A lone tryptophan, flanked by two acidic residues, lay in a loop at the binding site of the target, a DUF3499 domain-containing protein from Streptomyces. The binder was an antibody Fv. All structures and outcomes here were predicted by computation, and none came from an assay.

Target: MDRQQILDSRDWEPGICFRHPCKGEVSTAHVETIRPPAGGIQDIRACEECVLAMEEERAAARLRLAEGADRAPHGGS

Starting Fv: VH: EVQLVESGGGLVQPGGSLRLSCAASEFTFSSYSMSWVRQAPGKGLEWVSVIKTTGSTYYADSVKGRFTISRDSSKNTLYLQMNSLRAEDTAVYYCARDRFPRPFDYWGQGTLVTVSS VL: DIQMTQPPSPLFASVGDRVTITCRASQSINDYLAWYQQKPGKAPKLLIYKASTLESGVPSRFSGSGSETEFTLTISSLQPDDFATYYCQQALSSTATFGQGTKVEIK

The predicted pose of the binder on its target:
């Protein structure tokens, strides 16, 4: 999935990035909904930079798993 | 290539209703926000409404309560239901694909709505 | 709503001129600003997004700058094809808003 495809699949709204609050209000996408112990629902939102970084990390993790599988003995496909 | 084709424009009397359609092709329609943007003759661009991928809708103050944006993903078609039309609604209506960070990257050719007695 | 203000039309210029068009937002929009070009009888065309990023296929004589509330579109050497109306648009809010447009006319 290329960079633009990652951004296209999301709704962008003004908000505070959970990783970069010092940027102030920027365009953000939803990344997680949590239910804190005090009750209610908290929407975790991220800026463009963070969304792309999270998807890059996911892709890197999948590649590491695939490379590990390729290095395993070929006997249990 | 992305294609957006508006239809349904025409002449209507004040207080009347009209439904605009925008047929989309060459992209996954339901994966994008879609907007209506209008332009009165000789005037500038005015954003009218957006429907988000989540189904959330937003409207310009000038049309709230009178216009309804919707989509039918099975037909790849965006709609604008316009009720209680006024002379100031006279404009060319464009549909546009909205994406981040490249807003309104594709536009249709527009369809003319004339509100006149 | 976030209001976008552009200078009054028209702006008169000659081929070869450096042309600057300004746009002001009523509140900070960070760098979420787009510029569009529109010629008579045609739909607008996206030129610049995120204040300074050229859309693919846009000539390099176009550039954008600014952030927060003050933005400029610059045409470094005006060409005959560049006589058109230019709109800015804030892309921070879900309720998008356009400037009034600035028409560049032959001097």
């Amino acid at each position: 999935m290329d960079r633009q495809q990652i951004l296209d699949s999301r709704d962008w709204e003004p908000g505070i990035c959970f990783r970069h609050p010092c940027k102030g209000e920027v365009s953000t996408a939803h990344v997680e909904t949590i239910r804190p112990p005090a009750g209610g629902i908290q929407d975790i939102r991220a800026c463009e930079e963070c969304v792309l970084a999270m998807e890059e990390e996911r892709a890197a993790a999948r590649l590491r798993l695939a490379e590990g599988a390729d290095r395993a003995p070929h006997g249990g496909s | 290539e992305v294609q957006l084709v508006e239809s349904g424009g025409g002449l209507v009397q004040p207080g009347g209703s009209l439904r605009l359609s925008c047929a989309a092709s060459e992209f996954t329609f339901s994966s994008y926000s879609m907007s209506w943007v209008r332009q009165a003759p000789g005037k500038g661009l005015e954003w009218v409404s957006v429907i988000k991928t989540t189904g959330s809708t937003y409207y310009a103050d000038s049309v709230k309560g009178r216009f309804t944006i919707s989509r039918d993903s099975s037909k790849n078609t965006l709609y604008l239901q316009m009720n209680s039309l006024r002379a100031e609604d006279t404009a060319v209506y464009y549909c546009a694909r909205d994406r981040f960070p490249r807003p309104f990257d594709y536009w249709g050719q527009g369809t003319l709505v004339t509100v006149s007695s | 709503d976030i209001q976008m203000t552009q200078p009054p039309s028209p702006l008169f210029a000659s081929v070869g001129d450096r042309v600057t068009i300004t746009c002001r937002a009523s509140q900070s929009i960070n760098d979420y600003l787009a510029w569009y070009q529109q010629k008579p009888g045609k739909a607008p065309k996206l030129l610049i997004y995120k204040a300074s990023t050229l859309e693919s296929g846009v000539p390099s004589r176009f550039s954008g700058s600014g952030s927060e509330t003050e933005f400029t579109l610059t045409i470094s050497s005006l060409q005959p094809d560049d006589f058109a109306t230019y709109y800015c648009q804030q892309a921070l809010s879900s309720t998008a808003t356009f400037g009034q447009g600035t028409k560049v006319e032959i001097k």

Numbering ran sequentially along each chain. Antibody residues are marked heavy or light, and all others belong to the target. Each design was built on and compared with the current lead, initially the starting Fv.

Design 1 combined heavy K52S and S56T. Heavy Lys52 had rested against Asp11 and hydrogen-bonded to the Trp12 backbone, while heavy Ser56 had no stable contact. The design was a much poorer predicted binder, with no reliable pose. Losing a long, positive side chain beside this acidic loop was a plausible cause.

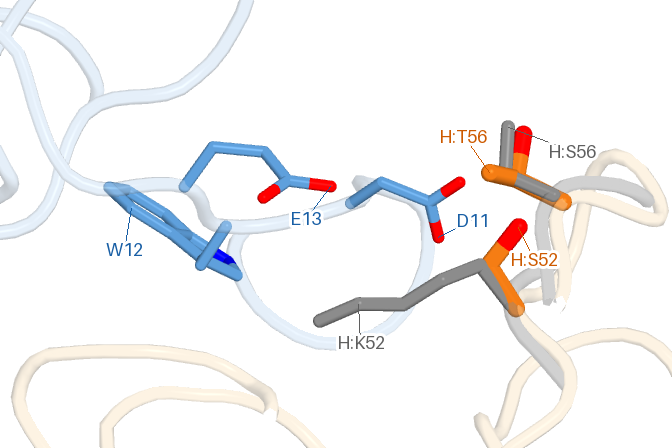
Heavy K52S and S56T overlaid on the earlier pose near Asp11, Trp12 and Glu13, with old side chains gray, new ones orange and target residues blue. Dashes in these pictures mark polar contacts in a single prediction; only those that persist from model to model count as bonds in the text.

Design 2 carried light K50L, replacing a CDR-L2 lysine that formed a salt bridge with Glu48. The predicted effect was strongly negative, and the complex could not be modelled with confidence. Leucine cannot pair with a carboxylate, so this lone mutation suggested that the bridge mattered.

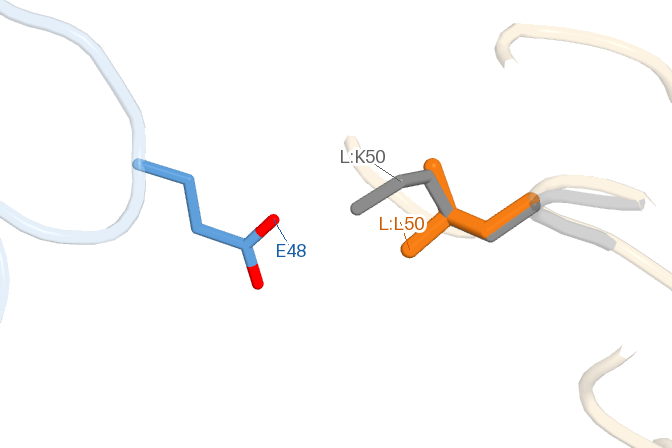
Light K50L overlaid on the earlier pose beside Glu48.

Design 3 paired heavy S33G with light Y32F. Heavy Ser33 had grazed Asp11, whereas light Tyr32 lay against Val26 and Ser27 and hydrogen-bonded to the latter's backbone. The pair was computed to be unfavorable and gave no dependable pose. The missing tyrosine hydroxyl or the added flexibility of glycine could have been responsible.

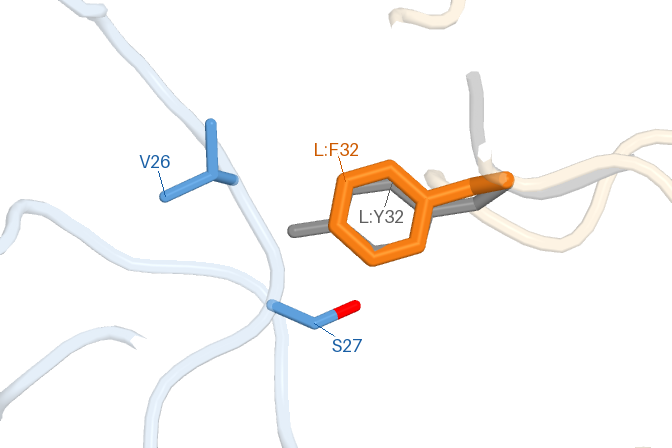
Light Y32F beside Val26 and Ser27.

Design 4 introduced heavy T54H, where threonine had touched and hydrogen-bonded to Asp11, and light Y32V, at the tyrosine covering Val26 and Ser27. It was a far poorer predicted binder, and its placement was uncertain. Histidine may have crowded Asp11, and valine offered neither ring nor hydroxyl.

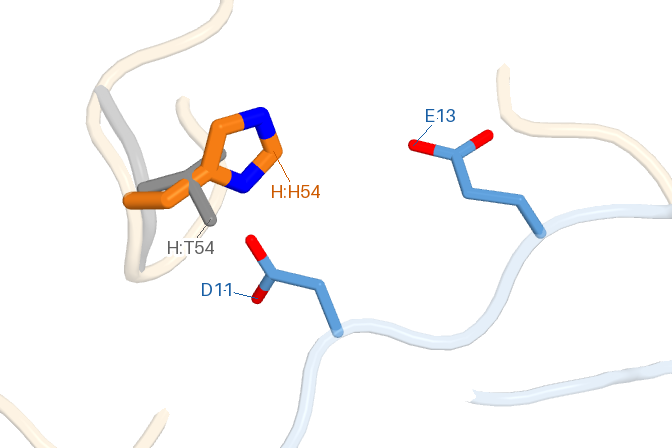
Heavy T54H overlaid on the earlier pose near Asp11 and Glu13.

Design 5 carried light N30P and L92F. Light Asn30 had brushed Lys23, Glu25 and Val26, and light Leu92 had sat against Pro14 and Val26. The predicted effect was positive, making this the current lead. Light Phe92 extended the packing to Glu25 and light Pro30 remained peripheral, although light Ser94 lost its hydrogen bond to Glu13. Broader coverage by the ring or a stiffer CDR-L1 may have helped.

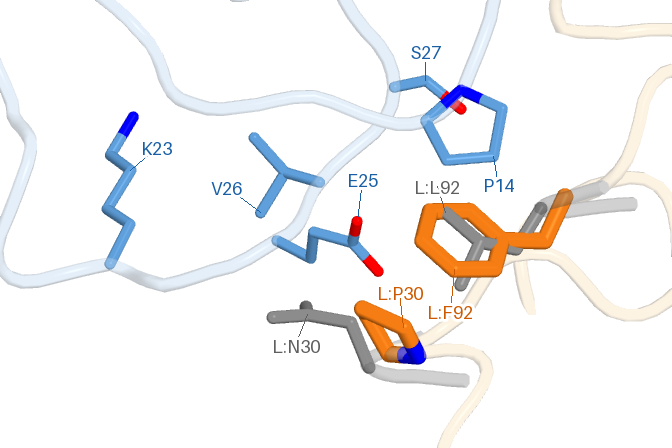
Light L92F and N30P near Pro14, Lys23, Glu25, Val26 and Ser27.

Design 6 combined light Y32F with the reversion light F92L, altering the rings that together covered Pro14 and Glu25 through Ser27. This was computed to be highly unfavorable, and no trustworthy pose emerged. It probably weakened both hydrogen bonding and packing on one patch.

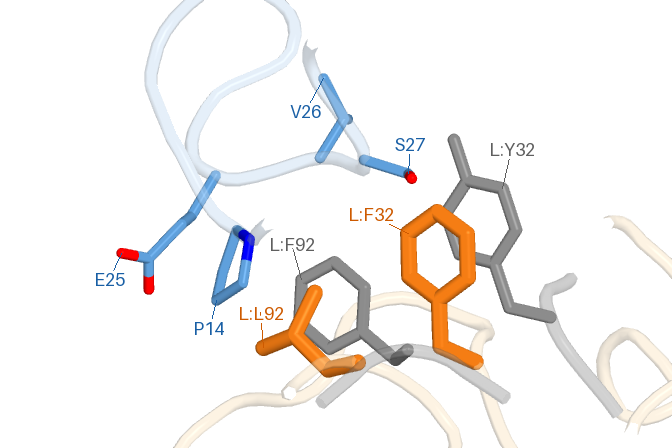
Light F92L and Y32F near Pro14, Glu25, Val26 and Ser27.

Design 7 joined heavy Y32W and S56V to light F92L. Heavy Tyr32 had leaned on Asp8, heavy Ser56 had no lasting contact, and light Phe92 had covered Pro14, Glu25 and Val26. The predicted effect was strongly negative. Without a credible pose, added heavy-chain bulk could not be separated from loss of the light-chain ring.

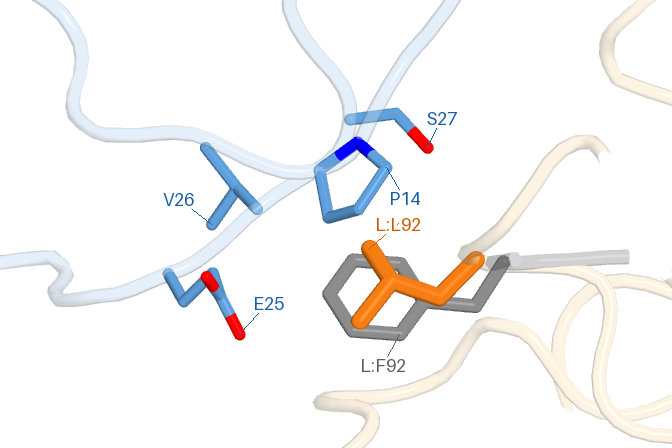
Light F92L near Pro14, Glu25, Val26 and Ser27.

Design 8 made only heavy T54A, at the CDR-H2 threonine hydrogen-bonded to Asp11. It was a better predicted binder and became the current lead. Heavy Ala54 bonded to Asp11 through its backbone, suggesting that the hydroxyl was dispensable and that a small residue let the loop settle against the aspartate.

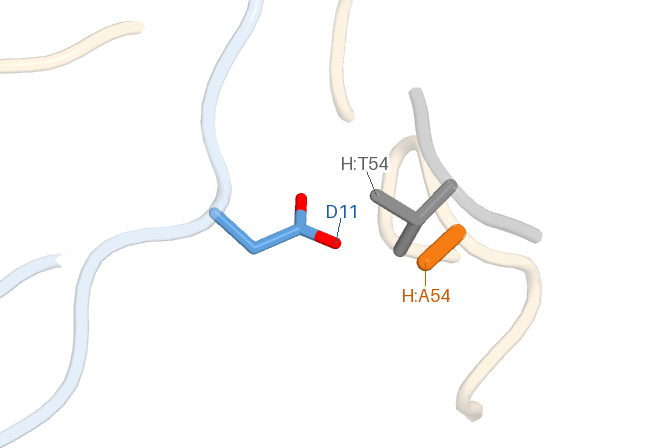
Heavy T54A beside Asp11.

Design 9 paired heavy K52S, at the lysine contacting Asp11 and Trp12, with heavy D98Q, at an aspartate without a steady partner. The combination was computed to be unfavorable. Heavy Ser52 hydrogen-bonded to Asp11, and heavy Gln98 found no partner. Heavy Arg102 took up a bond to the Trp12 backbone, but heavy Arg99 lost its salt bridge to Asp8. Serine again appeared an inadequate substitute for lysine.

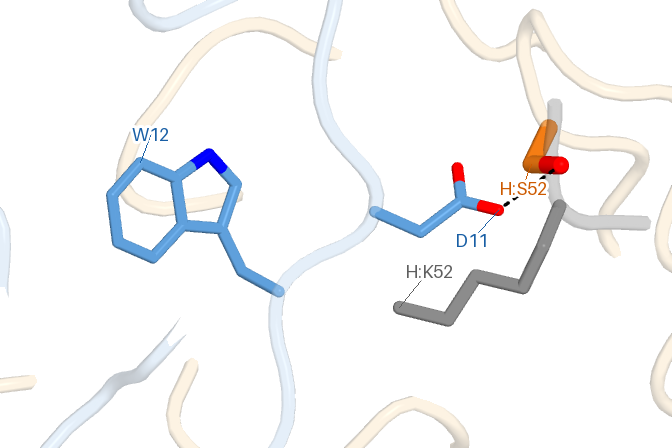
Heavy K52S near Asp11 and Trp12.

Design 10 carried heavy F100W in CDR-H3. The phenylalanine had nestled among Leu7, Trp12, Ser27 and Glu48, with a backbone hydrogen bond to Gln4. The mutant was a much poorer predicted binder. Tryptophan kept most of these contacts and hydrogen-bonded to Ser27, so the contacts did not explain the drop; the larger ring may have fitted badly.

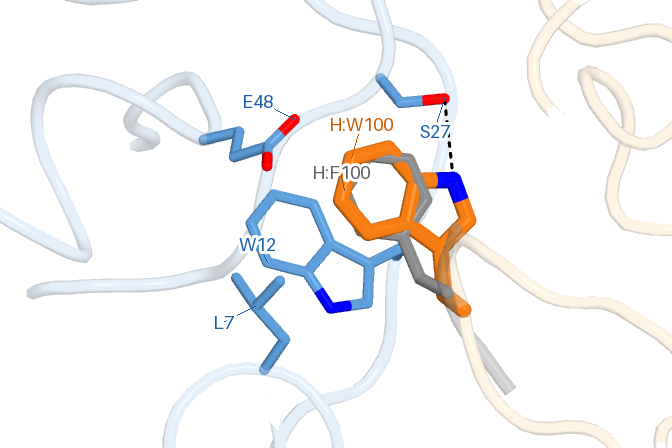
Heavy F100W among Leu7, Trp12, Ser27 and Glu48.

Design 11 combined heavy R99G with light P30N and F92L. Heavy Arg99 had contacted Gln4 and formed a salt bridge with Asp8, light Pro30 had skimmed Glu25, and light Phe92 had covered Pro14, Glu25 and Val26. The predicted effect was negative. Heavy Gly99 scarcely reached Asp8, and the light-chain positions resumed their original contacts. Both the lost charge pair and the reduced packing probably contributed.

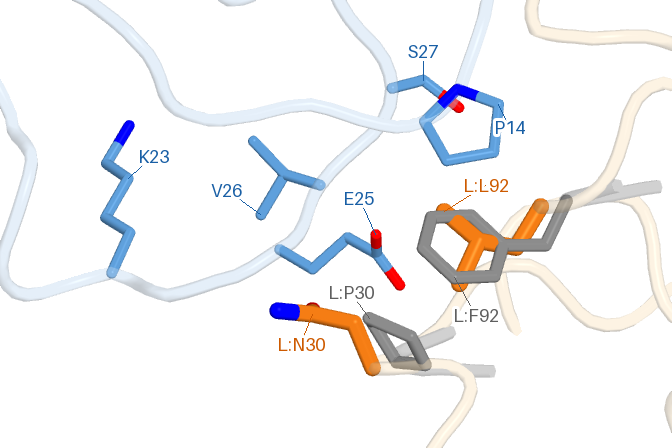
Light F92L and P30N near Pro14, Lys23, Glu25, Val26 and Ser27.

Design 12 introduced heavy D98Q, P103A and D105H, at CDR-H3 positions lacking stable target contacts. The set was computed to be favorable and became the current lead. Of the three, only heavy Gln98 engaged the target, hydrogen-bonding to the Asp8 and Arg10 backbones. Heavy Lys52 gained a salt bridge to Glu13 as heavy Tyr58 lost its bond there, and the heavy Phe100 backbone switched from Gln4 to Asp8. Removing negative charge near an acidic site may have helped, as may reshaping the loop. Heavy Gln98 had made no such bonds in design 9, so its role seemed to depend on context.

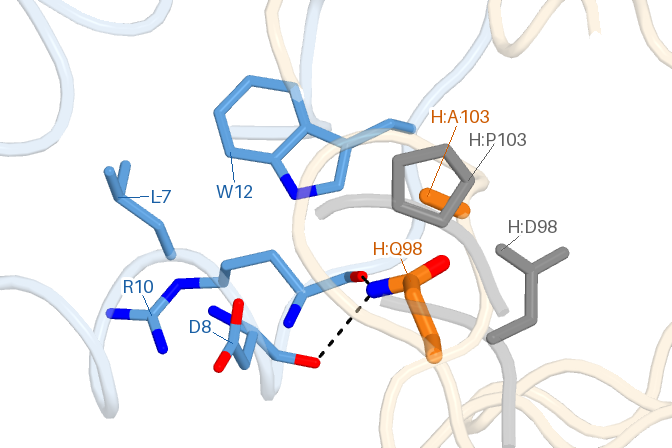
Heavy D98Q and P103A near Leu7, Asp8, Arg10 and Trp12.

Design 13 carried light S93K, at a serine in marginal contact with Pro14. The predicted effect was neutral, and the mutation was not kept. The lysine formed a salt bridge with Glu25, perhaps too exposed to solvent to add much.

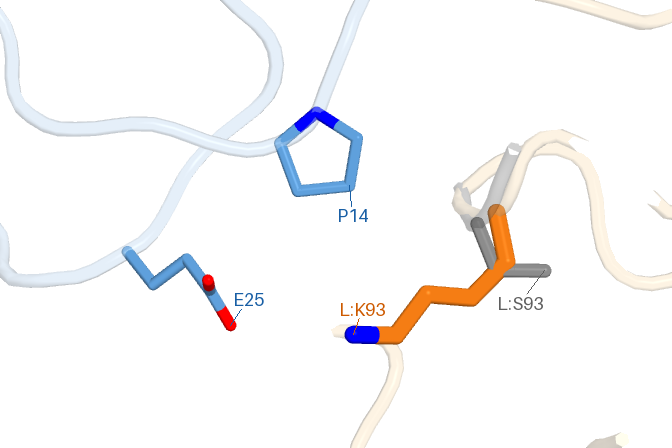
Light S93K near Pro14 and Glu25.

Design 14 combined heavy Y58S, F100Y and P101T. Heavy Tyr58 had grazed Glu13, heavy Phe100 had sat among Leu7, Trp12 and Glu48, and heavy Pro101 had rested on Trp12 and Ser27. It was a poorer predicted binder. Heavy Tyr100 preserved the ring contacts, but the serine and threonine made no stable ones, and heavy Gln98 lost its bonds. Replacing proline may have loosened CDR-H3.

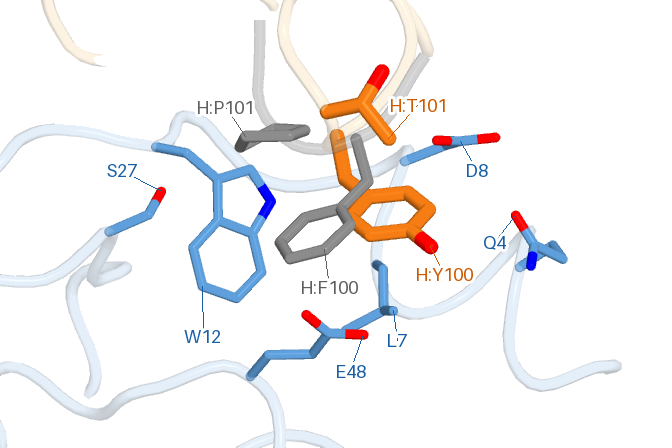
Heavy F100Y and P101T near Gln4, Leu7, Asp8, Trp12, Ser27 and Glu48.

Design 15 made heavy Y32K, at the CDR-H1 ring lying against Asp8 and Ser9. The mutation was computed to be unfavorable. Lysine found no partner despite the nearby aspartate, while heavy Gln98 lost its bonds and heavy Pro101 left Trp12. The tyrosine probably also supported CDR-H3.

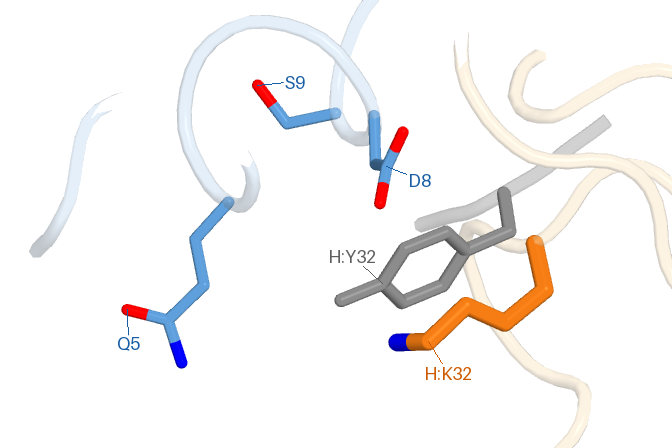
Heavy Y32K near Gln5, Asp8 and Ser9.

Design 16 joined heavy A54L to light F92H and S94A. Heavy Ala54 had bonded to Asp11 through its backbone, light Phe92 had covered Pro14, Glu25 and Val26, and light Ser94 had regained its bond to Glu13. The predicted effect was negative. Leucine added packing on Asp11, but heavy Thr53 lost its contacts there, possibly through crowding. Light His92 no longer covered Pro14, and light Ala94 could not bond to Glu13.

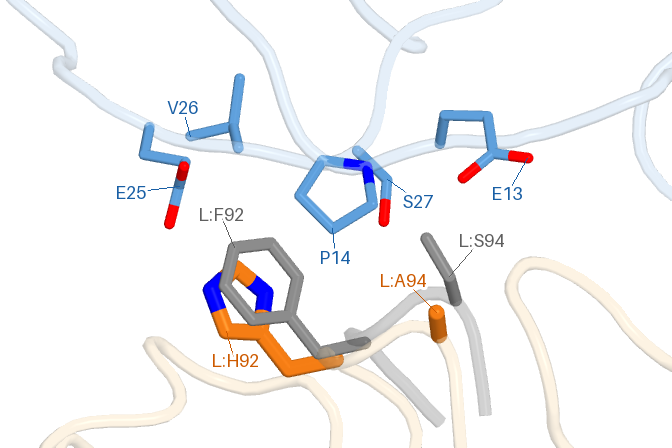
Light F92H and S94A near Glu13, Pro14, Glu25, Val26 and Ser27.

Design 17 paired heavy A54S with light S94K, at residues bonded to Asp11 and Glu13, respectively. Predicted binding was essentially unchanged, and the current lead stood. Heavy Ser54 added a side-chain bond to Asp11, while light Lys94 only brushed Glu13. Heavy Tyr58 bonded to Glu13 as heavy Arg102 lost its salt bridge there, so gains and losses may have cancelled.

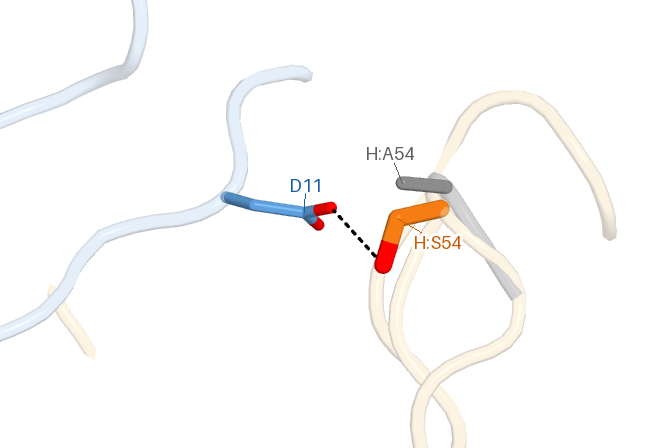
Heavy A54S beside Asp11.

Design 18 carried heavy Y58I, at the tyrosine grazing Glu13, and light Y32W, at the one holding Val26 and Ser27. It was a poorer predicted binder. Isoleucine made no stable contact. Light Trp32 spread onto Glu13 and Pro14 but lacked the bond to the Ser27 backbone. Its bulk may have displaced heavy Pro101 from Ser27 and light Phe92 from Val26, as both contacts disappeared.

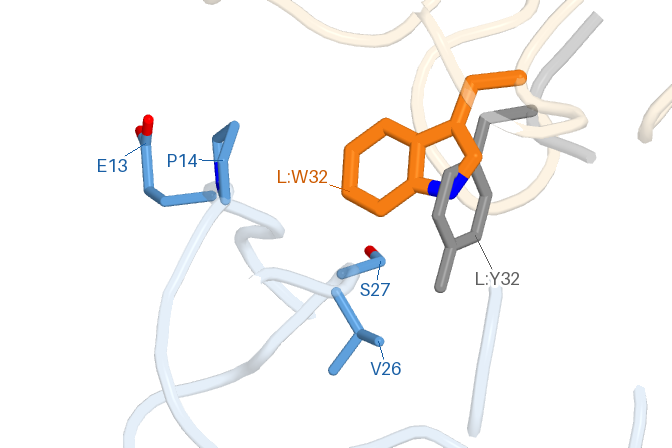
Light Y32W near Glu13, Pro14, Val26 and Ser27.

Design 12 was the best overall, carrying heavy T54A, D98Q, P103A and D105H with light N30P and L92F. It was a far better predicted binder than the starting Fv, although its interface was modelled with only moderate confidence.

Final Fv: VH: EVQLVESGGGLVQPGGSLRLSCAASEFTFSSYSMSWVRQAPGKGLEWVSVIKTAGSTYYADSVKGRFTISRDSSKNTLYLQMNSLRAEDTAVYYCARQRFPRAFHYWGQGTLVTVSS VL: DIQMTQPPSPLFASVGDRVTITCRASQSIPDYLAWYQQKPGKAPKLLIYKASTLESGVPSRFSGSGSETEFTLTISSLQPDDFATYYCQQAFSSTATFGQGTKVEIK

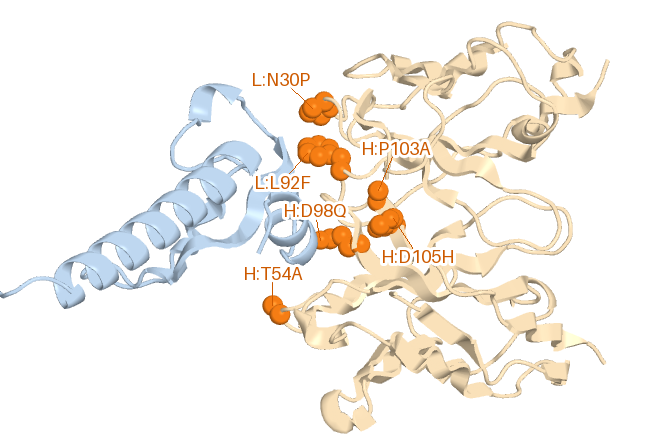
The final complex, with the target pale blue, the binder pale orange and side chains that differ from the start as orange spheres.

The predictions favored a nonpolar core edged by well-placed positive charges. Heavy Phe100 filled the space among Leu7, Trp12 and Glu48, with heavy Pro101 alongside. Light Lys50 paired with Glu48, heavy Arg99 with Asp8, and heavy Lys52 and Arg102 with Glu13. Heavy Tyr32 covered Asp8 and Ser9, light Tyr32 supplied a ring and a hydrogen bond at Val26 and Ser27, and light Phe92 covered Pro14, Glu25 and Val26. Small residues suited heavy position 54, beside heavy Thr53 at Asp11, and neutral heavy Gln98 reached the target backbone.

The clearest things to avoid, each computed to be unfavorable alone, were leucine at light position 50, tryptophan at heavy 100 and lysine at heavy 32. Replacing heavy Lys52, heavy Arg99, light Tyr32 or light Phe92 also fared poorly, though only in combination with other mutations. Extra lysines at light positions 93 and 94 brought no predicted gain, suggesting that this acidic target rewarded positive charge only at particular positions.